# Fitting two helices against a YbaB/EbfC protein

A methionine sits on a helix of the YbaB/EbfC family DNA-binding protein from Nocardia, offering a binder its long, flexible, oily side chain. Small alanines and a serine lie along the same helix, with a strand and loops nearby. Our binder, a 90-residue miniprotein, meets this surface with its second and third helices.

Target sequence: MSIHPDVQAALDSARELRHRIADMRERIDDVRARRPSPGGTVIPEVDAMGRLTSLYLSPGTVDRFTSAELATEIMAAIRESTQDAARQYQAIMETVITEHAEPDGAADGREPAGVPEAVR

Starting binder: MRKLIEKVVGEIREIIKMVKNPKLRDIFLEILKLIEKRLYEMKNVTVKSILYYAEEMKDKMRFLMKKEGEDYEEVIKVFEKLLEKLEKEQ

Predicted starting complex, target first:
């Protein structure tokens, strides 16, 4: 026998954890949030870190609006997009925690013996 | 801390003058005004707070200049030197 079963089980668990962490990193790297300004004239796209990856200004926006109006619209849309990206990031983190903490098979289809409240 | 905000904002304003597109300069000046207002409204502004918002300003300038096809590399280099100086002094 070349490897003790307890050591092999520990090695398998470590490998599985590394794969889950890698999957989490891929999900984070793929986060994109796009929250248009209220008028739809500015549509930023940000990543999970809140960094700007794309910016759309509708045609004619530069000519119709002052620089002050544009700055306000840009900053507001980026703020909303950053908040949305942060929510996506948090959801990914919560998914990893839940997947890691799941009981052995018990959560798959097992339900409590009785439903606490009757459906109306 | 007001004096440090004034100094940093003033230096960023000088960097904005390096931007060749006049509409971009105007947009950046207006964004800088909004950032400066937020810094003055904070109760407990720190050097770290100022650095955070300066980094955000740099990133907005880089992206918008890139999107508009303006060569941003020298502007960003000068901006990064400002940030390094602030980090080392604090």
């Amino acid at each position: 026998m070349s490897i003790h079963p307890d050591v092999q089980a520990a090695l398998d668990s470590a490998r599985e954890l590394r794969h889950r962490i890698a999957d989490m990193r891929e999900r984070i790297d793929d986060v994109r949030a796009r929250r248009p300004s209220p008028g739809g004239t500015v549509i930023p796209e940000v990543d999970a870190m809140g960094r700007l990856t794309s910016l759309y200004l509708s045609p004619g926006t530069v000519d119709r609006f002052t620089s002050a109006e544009l700055a306000t619209e840009i900053m507001a849309a980026i703020r909303e997009s950053t908040q949305d990206a942060a929510r996506q990031y948090q959801a990914i983190m919560e998914t990893v925690i839940t997947e890691h903490a799941e009981p052995d098979g018990a959560a798959d289809g097992r339900e409590p013996a009785g439903v606490p409240e009757a459906v109306r | 801390m007001r004096k440090l905000i004034e100094k940093v904002v003033g230096e960023i304003r000088e960097i904005i003058k390096m931007v060749k597109n006049p509409k971009l300069r105007d947009i950046f000046l207006e964004i800088l005004k909004l950032i400066e207002k937020r810094l003055y409204e904070m109760k407990n502004v720190t050097v770290k707070s100022i650095l955070y918002y300066a980094e955000e300003m740099k990133d907005k300038m880089r992206f918008l200049m890139k999107k508009e096809g303006e060569d941003y590399e020298e502007v960003i280099k000068v901006f990064e030197k400002l940030l390094e100086k602030l980090e080392k002094e604090q």

Every structure and outcome here comes from computation, and no affinity has been measured. Each step mutates the binder and is compared with the baseline, the best design so far. Mutations carry forward only when they rank better.

## Helix 2 and the neighbouring strand contact

What happens with asparagine in place of Asp26?

Result: the ranking is about the same. Either side chain on helix 2 only grazes target Ser67, so the negative charge seems dispensable. Asp26 stays.

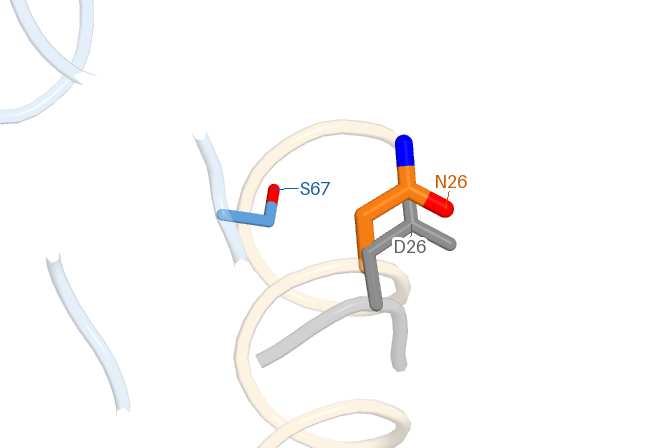
Asparagine (orange) in place of Asp26 (gray), with target Ser67 (blue). In every panel, a dashed line is a polar contact in that particular model; a bond that most other predictions lack is treated as absent in the text.

How about valine in place of Glu30?

Result: the design ranks far worse. Glu30, on helix 2, rests against target Ser67 and Ala68, and the variant has no reliable placement. Short, branched valine may lack the reach, and it is also less comfortable in a helix.

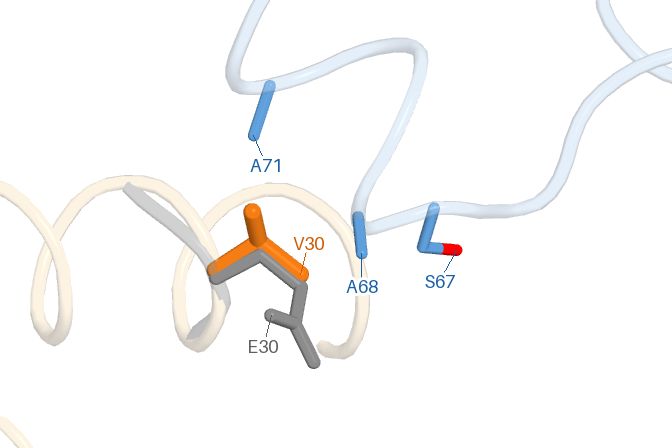
Valine in place of Glu30, overlaid on the earlier pose, with target Ser67, Ala68 and Ala71.

What does methionine in place of Phe63 do?

Result: the modelled interface holds steady. From helix 3, Phe63 covers target Leu52, Thr53 and Ser54, where a loop becomes a strand. Methionine keeps these contacts and adds target Leu55, suggesting that a flexible hydrophobic chain can stand in for the ring. The baseline keeps phenylalanine.

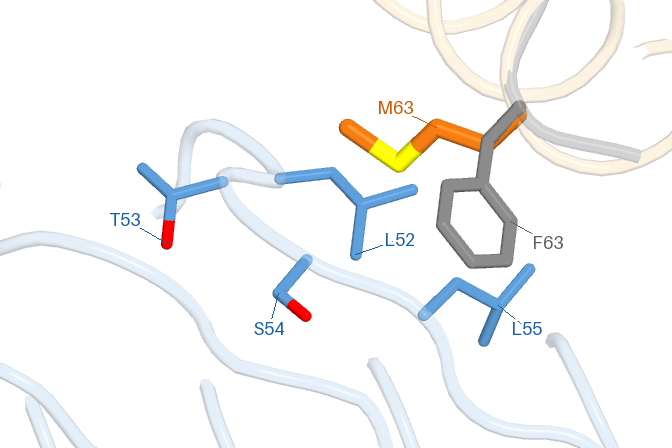
Methionine in place of Phe63, with the old binder overlaid on the new pose beside target Leu52 through Leu55.

## Around the start of the target helix

What follows from glycine in place of Lys23, together with lysine in place of Leu64?

Result: the pair ranks worse. Lys23, on helix 2, lies against target Val62 and hydrogen-bonds to its backbone, while Leu64, on helix 3, meets target Leu55. The variant's pose is uncertain. Either the missing lysine side chain or a charge at an oily contact could be responsible.

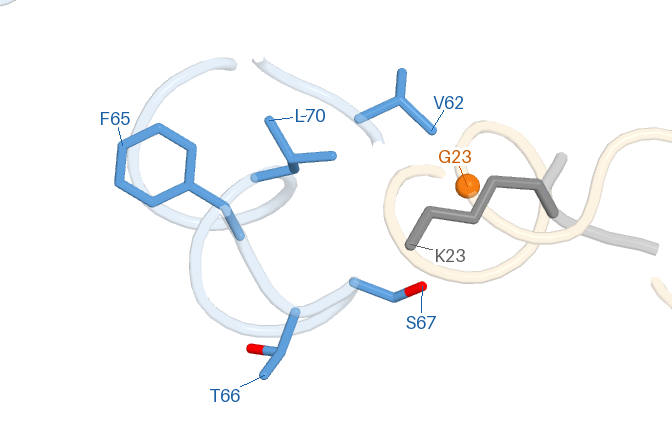
Glycine in place of Lys23, overlaid on the earlier pose near target Val62, Phe65 and Ser67.

How does tryptophan in place of Ile27 fare?

Result: the modelled interface deteriorates sharply. Ile27, on helix 2, nestles against target Ser67 and Leu70. No convincing complex emerges with tryptophan, whose double ring is probably too large for the space.

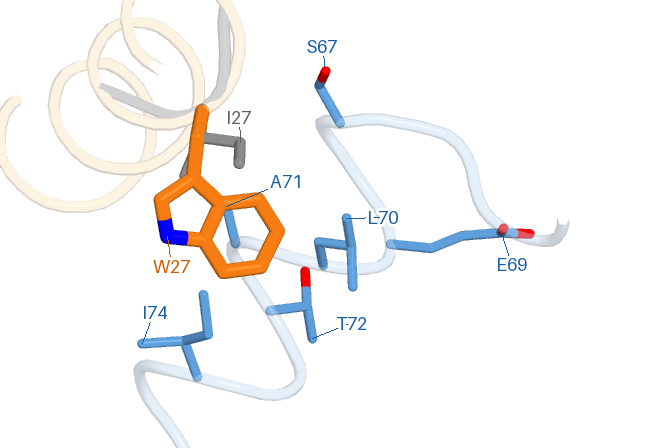
Tryptophan in place of Ile27, overlaid on the earlier pose near target Ser67, Leu70 and Ile74.

And histidine in place of Ile27?

Result: this also ranks far worse, with no dependable pose. Histidine is much smaller than tryptophan, so bulk alone is an unlikely explanation. The patch at target Leu70 appears to prefer a compact aliphatic group to either flat ring.

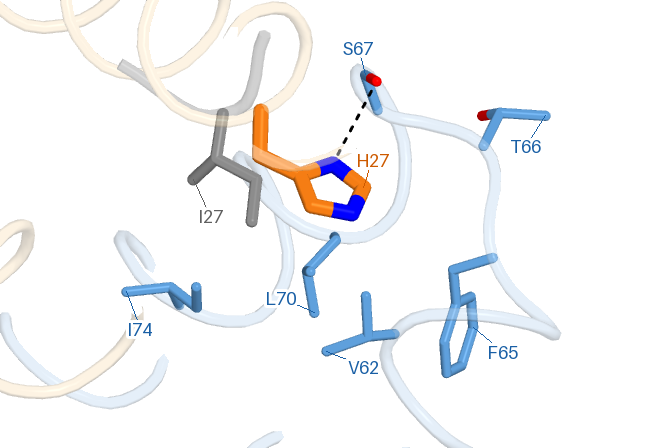
Histidine in place of Ile27, near target Val62, Ser67 and Leu70.

What about threonine in place of Lys23?

Result: the ranking is far worse, and the binder's position becomes uncertain. Lysine carries its amine on a long tether that reaches the backbone of target Val62. Threonine can donate a hydrogen bond too, but probably cannot span the gap.

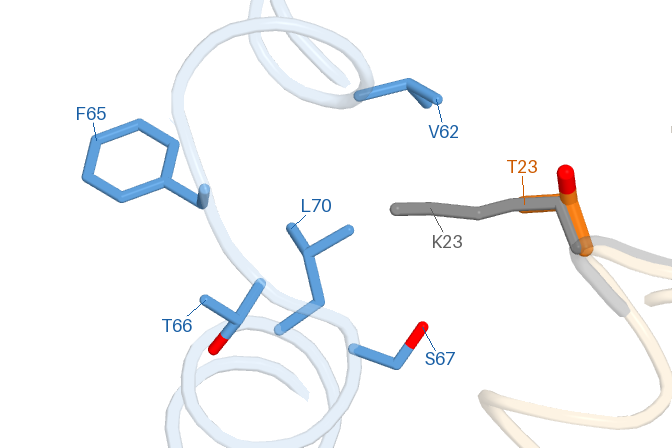
Threonine in place of Lys23, overlaid on the earlier pose near target Val62, Phe65 and Ser67.

## The hydrophobic middle

What comes of isoleucine in place of Leu34?

Result: the modelled interface improves greatly, and Ile34 joins the baseline. Both isomers reach from helix 2 to target Ala71 and Met75, so the contacts alone do not explain the gain. Branching closer to the backbone may give a snugger fit.

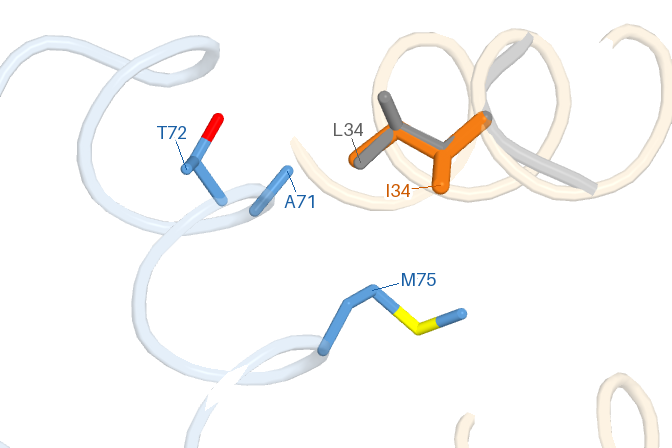
Isoleucine in place of Leu34, with the old binder overlaid on the new pose beside target Ala71, Thr72 and Met75.

Where does tryptophan in place of Leu64 lead?

Result: the variant ranks far worse. In this baseline, Leu64 sits among target Leu55, Leu57 and Ile74, between strand and helix. Tryptophan leaves the docking unresolved, perhaps because it overfills this hydrophobic cluster.

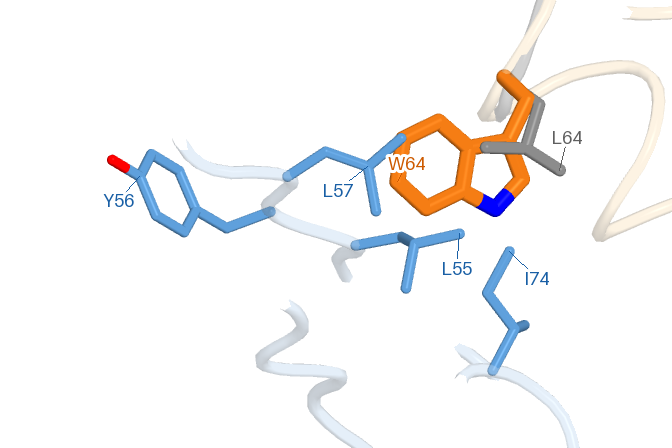
Tryptophan in place of Leu64, overlaid on the earlier pose near target Leu55, Leu57 and Ile74.

## The rim of the interface

What is the effect of alanine in place of Asp26?

Result: the modelled interface deteriorates badly, leaving no trustworthy pose. The aspartate's glancing contact with target Ser67 does not account for this. Since asparagine is tolerated in the starting design, a small polar group may matter here more than charge.

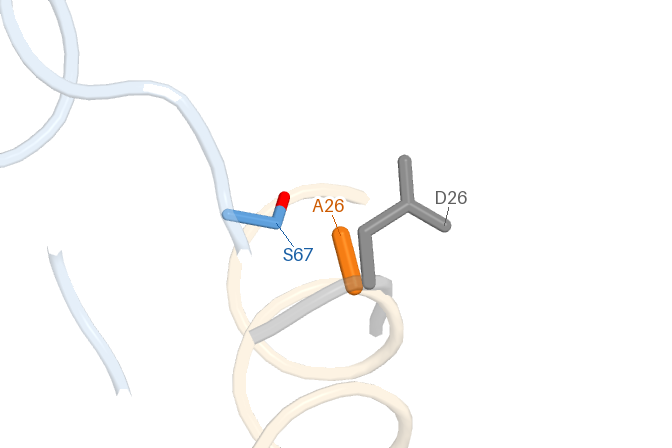
Alanine in place of Asp26, beside target Ser67.

How do valine in place of Ser49 and leucine in place of Lys67 perform?

Result: together they rank far worse. Both sit on helix 3, where Ser49 has no consistent target partner and Lys67 just brushes target Tyr56 and Leu57. Such sparse contacts do not explain why the variant cannot be placed reliably, and neither mutation can be singled out.

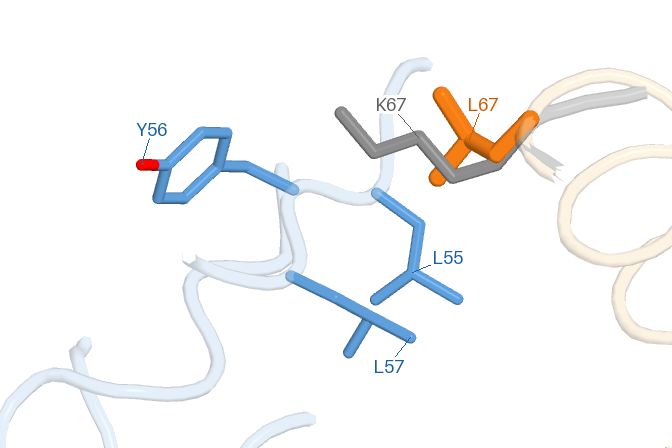
Leucine in place of Lys67, overlaid on the earlier pose near target Leu55, Tyr56 and Leu57.

What if the binder has glutamine in place of both Lys23 and Arg38?

Result: it ranks far worse, and its pose is unsettled. In the baseline, Lys23 hydrogen-bonds to the backbones of target Val62 and Phe65, while Arg38, on helix 2, lies near the likewise positive target Arg79. Losing lysine's reach may outweigh any relief from repulsion, though the two effects are not separated.

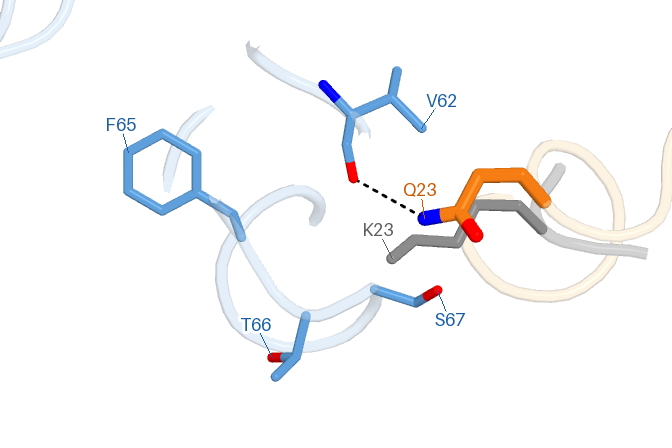
Glutamine in place of Lys23, near target Val62, Phe65, Thr66 and Ser67.

## Around target Met75

What happens with phenylalanine in place of Ile31 and glutamine in place of Phe63?

Result: the modelled interface deteriorates steeply. Ile31, on helix 2, contacts target Ala71 and Met75, and Phe63 spans target Leu52 through Leu55. The variant lacks a credible pose, which could reflect crowding at the first site, lost hydrophobic cover at the second, or both.

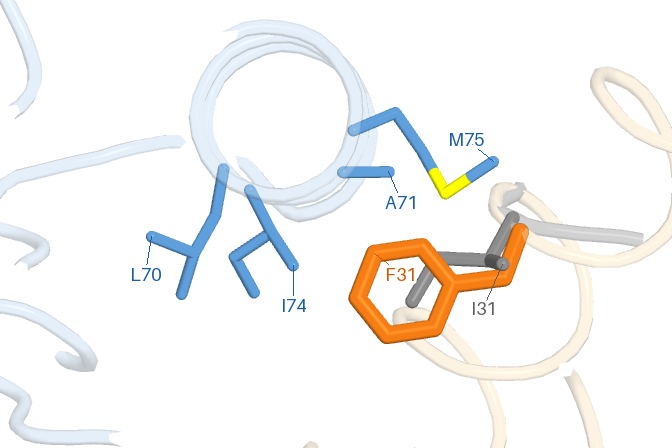
Phenylalanine in place of Ile31, overlaid on the earlier pose near target Ala71, Ile74 and Met75.

How about histidine in place of Glu30 with tryptophan in place of Ile34?

Result: this combination ranks far worse. Glu30 lies against target Ser67 and Ala68, and Ile34 against target Ala71 and Met75. Rings might wedge the helices apart, but without a firm pose neither mutation can take the blame alone.

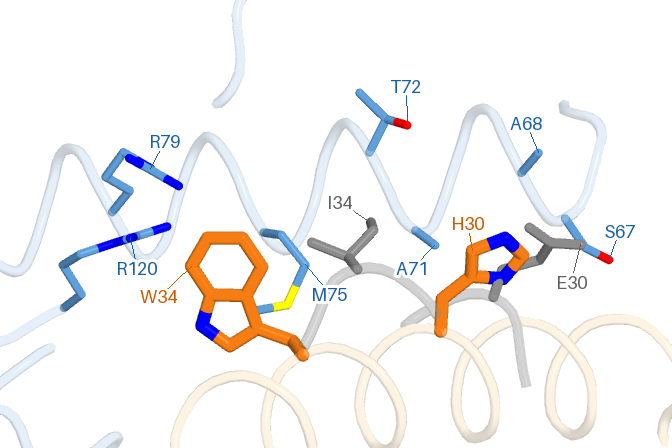
Histidine in place of Glu30 and tryptophan in place of Ile34, near target Ser67, Ala68, Ala71 and Met75.

What does aspartate in place of Lys60 do?

Result: the design ranks far worse and has no clear placement. Lys60, on helix 3, leans on target Met75 and Ile78, presumably through the hydrocarbon part of its chain. Aspartate would shorten that chain and bring a negative charge to an oily surface.

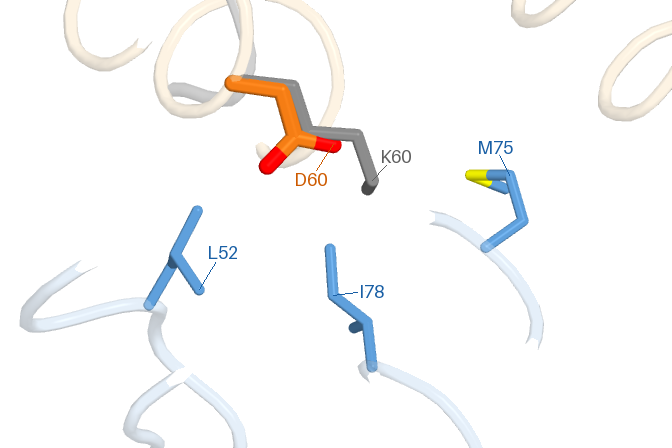
Aspartate in place of Lys60, overlaid on the earlier pose near target Leu52, Met75 and Ile78.

## Helix 3 and the loop at target Leu52

What follows from glutamate in place of Asp59?

Result: the variant ranks better and becomes the baseline. Both acids only skim target Leu52, but binder Glu56 gains a hydrogen bond to that residue's backbone. The benefit may be indirect, since glutamate suits a helix better than aspartate does.

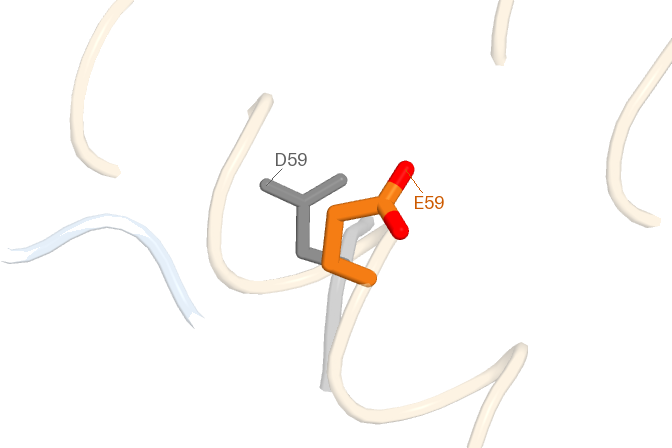
Glutamate in place of Asp59, with no target residue near enough to be drawn.

How do glutamine in place of Glu56 and isoleucine in place of Lys60 fare?

Result: the modelled interface improves by a wide margin, and both mutations enter the baseline. Binder position 56 gives up its hydrogen bond to target Leu52 and now lightly touches target Met75 and Ile78. Ile60 keeps lysine's contact with target Ile78 but loses Met75.

Elsewhere, binder Arg38 settles against target Met75, and binder Tyr52 meets target Gly50, hydrogen-bonding to its backbone. Removing two charges beside a hydrophobic patch may let the helices seat better, though the credit belongs to the pair.

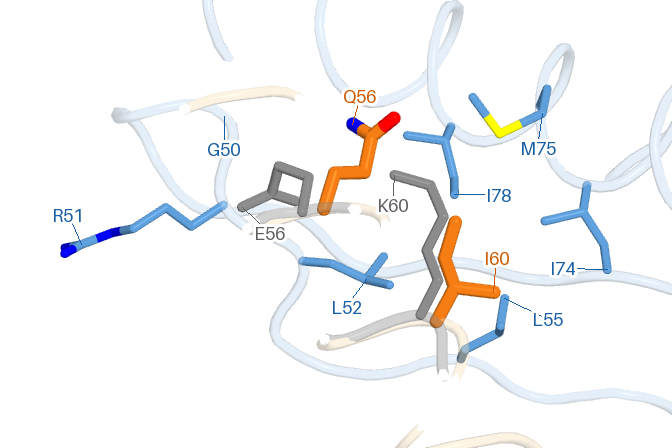
Glutamine in place of Glu56 and isoleucine in place of Lys60, near target Gly50, Leu52, Met75 and Ile78.

On this baseline, what comes of methionine in place of Phe63?

Result: the ranking is essentially unchanged, so Phe63 remains. Both side chains cover target Leu52 through Leu55, again suggesting that hydrophobic coverage matters more than aromaticity.

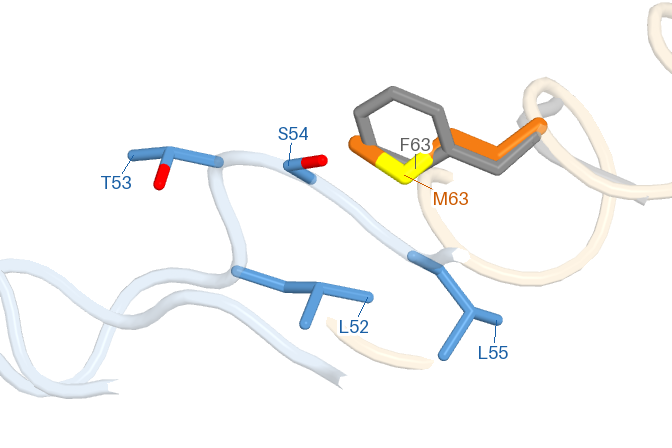
Methionine in place of Phe63, with target Leu52, Thr53, Ser54 and Leu55.

## The whole interface

The best design ranks far better than the start, and its interface is predicted with confidence. It has isoleucine in place of both Leu34 and Lys60, glutamine in place of Glu56, and glutamate in place of Asp59.

Final binder: MRKLIEKVVGEIREIIKMVKNPKLRDIFLEILKIIEKRLYEMKNVTVKSILYYAEQMKEIMRFLMKKEGEDYEEVIKVFEKLLEKLEKEQ

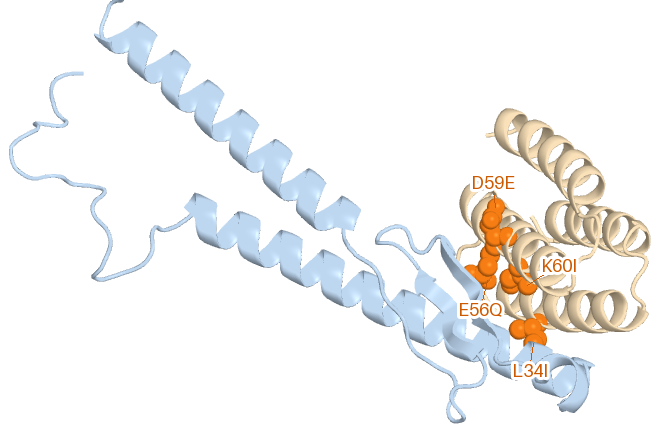
The final complex, with the target pale blue, the binder pale orange and side chains that differ from the start as orange spheres.

Along the target helix, the predictions favor compact aliphatic side chains. Binder Ile27, Ile31 and Ile34 cover the stretch from target Ser67 to Met75, and at binder position 34 isoleucine is much preferred to leucine. On helix 3, Ile60 against target Ile78 is favored in combination with Gln56, and glutamate outranks aspartate at position 59. Over the target strand, the predictions favor leucine at binder position 64 and a sizeable hydrophobic residue, phenylalanine or methionine, at 63.

At the rim, they favor keeping the binder's polar residues: Lys23 reaching the backbone of target Val62 and Phe65, aspartate or asparagine at 26, and Glu30 against target Ser67 and Ala68. The binder mutations they most clearly warn against are rings at 27, tryptophan at 64, aspartate at 60, and shorter side chains at 23, 26 and 30, even where the original contact looks slight.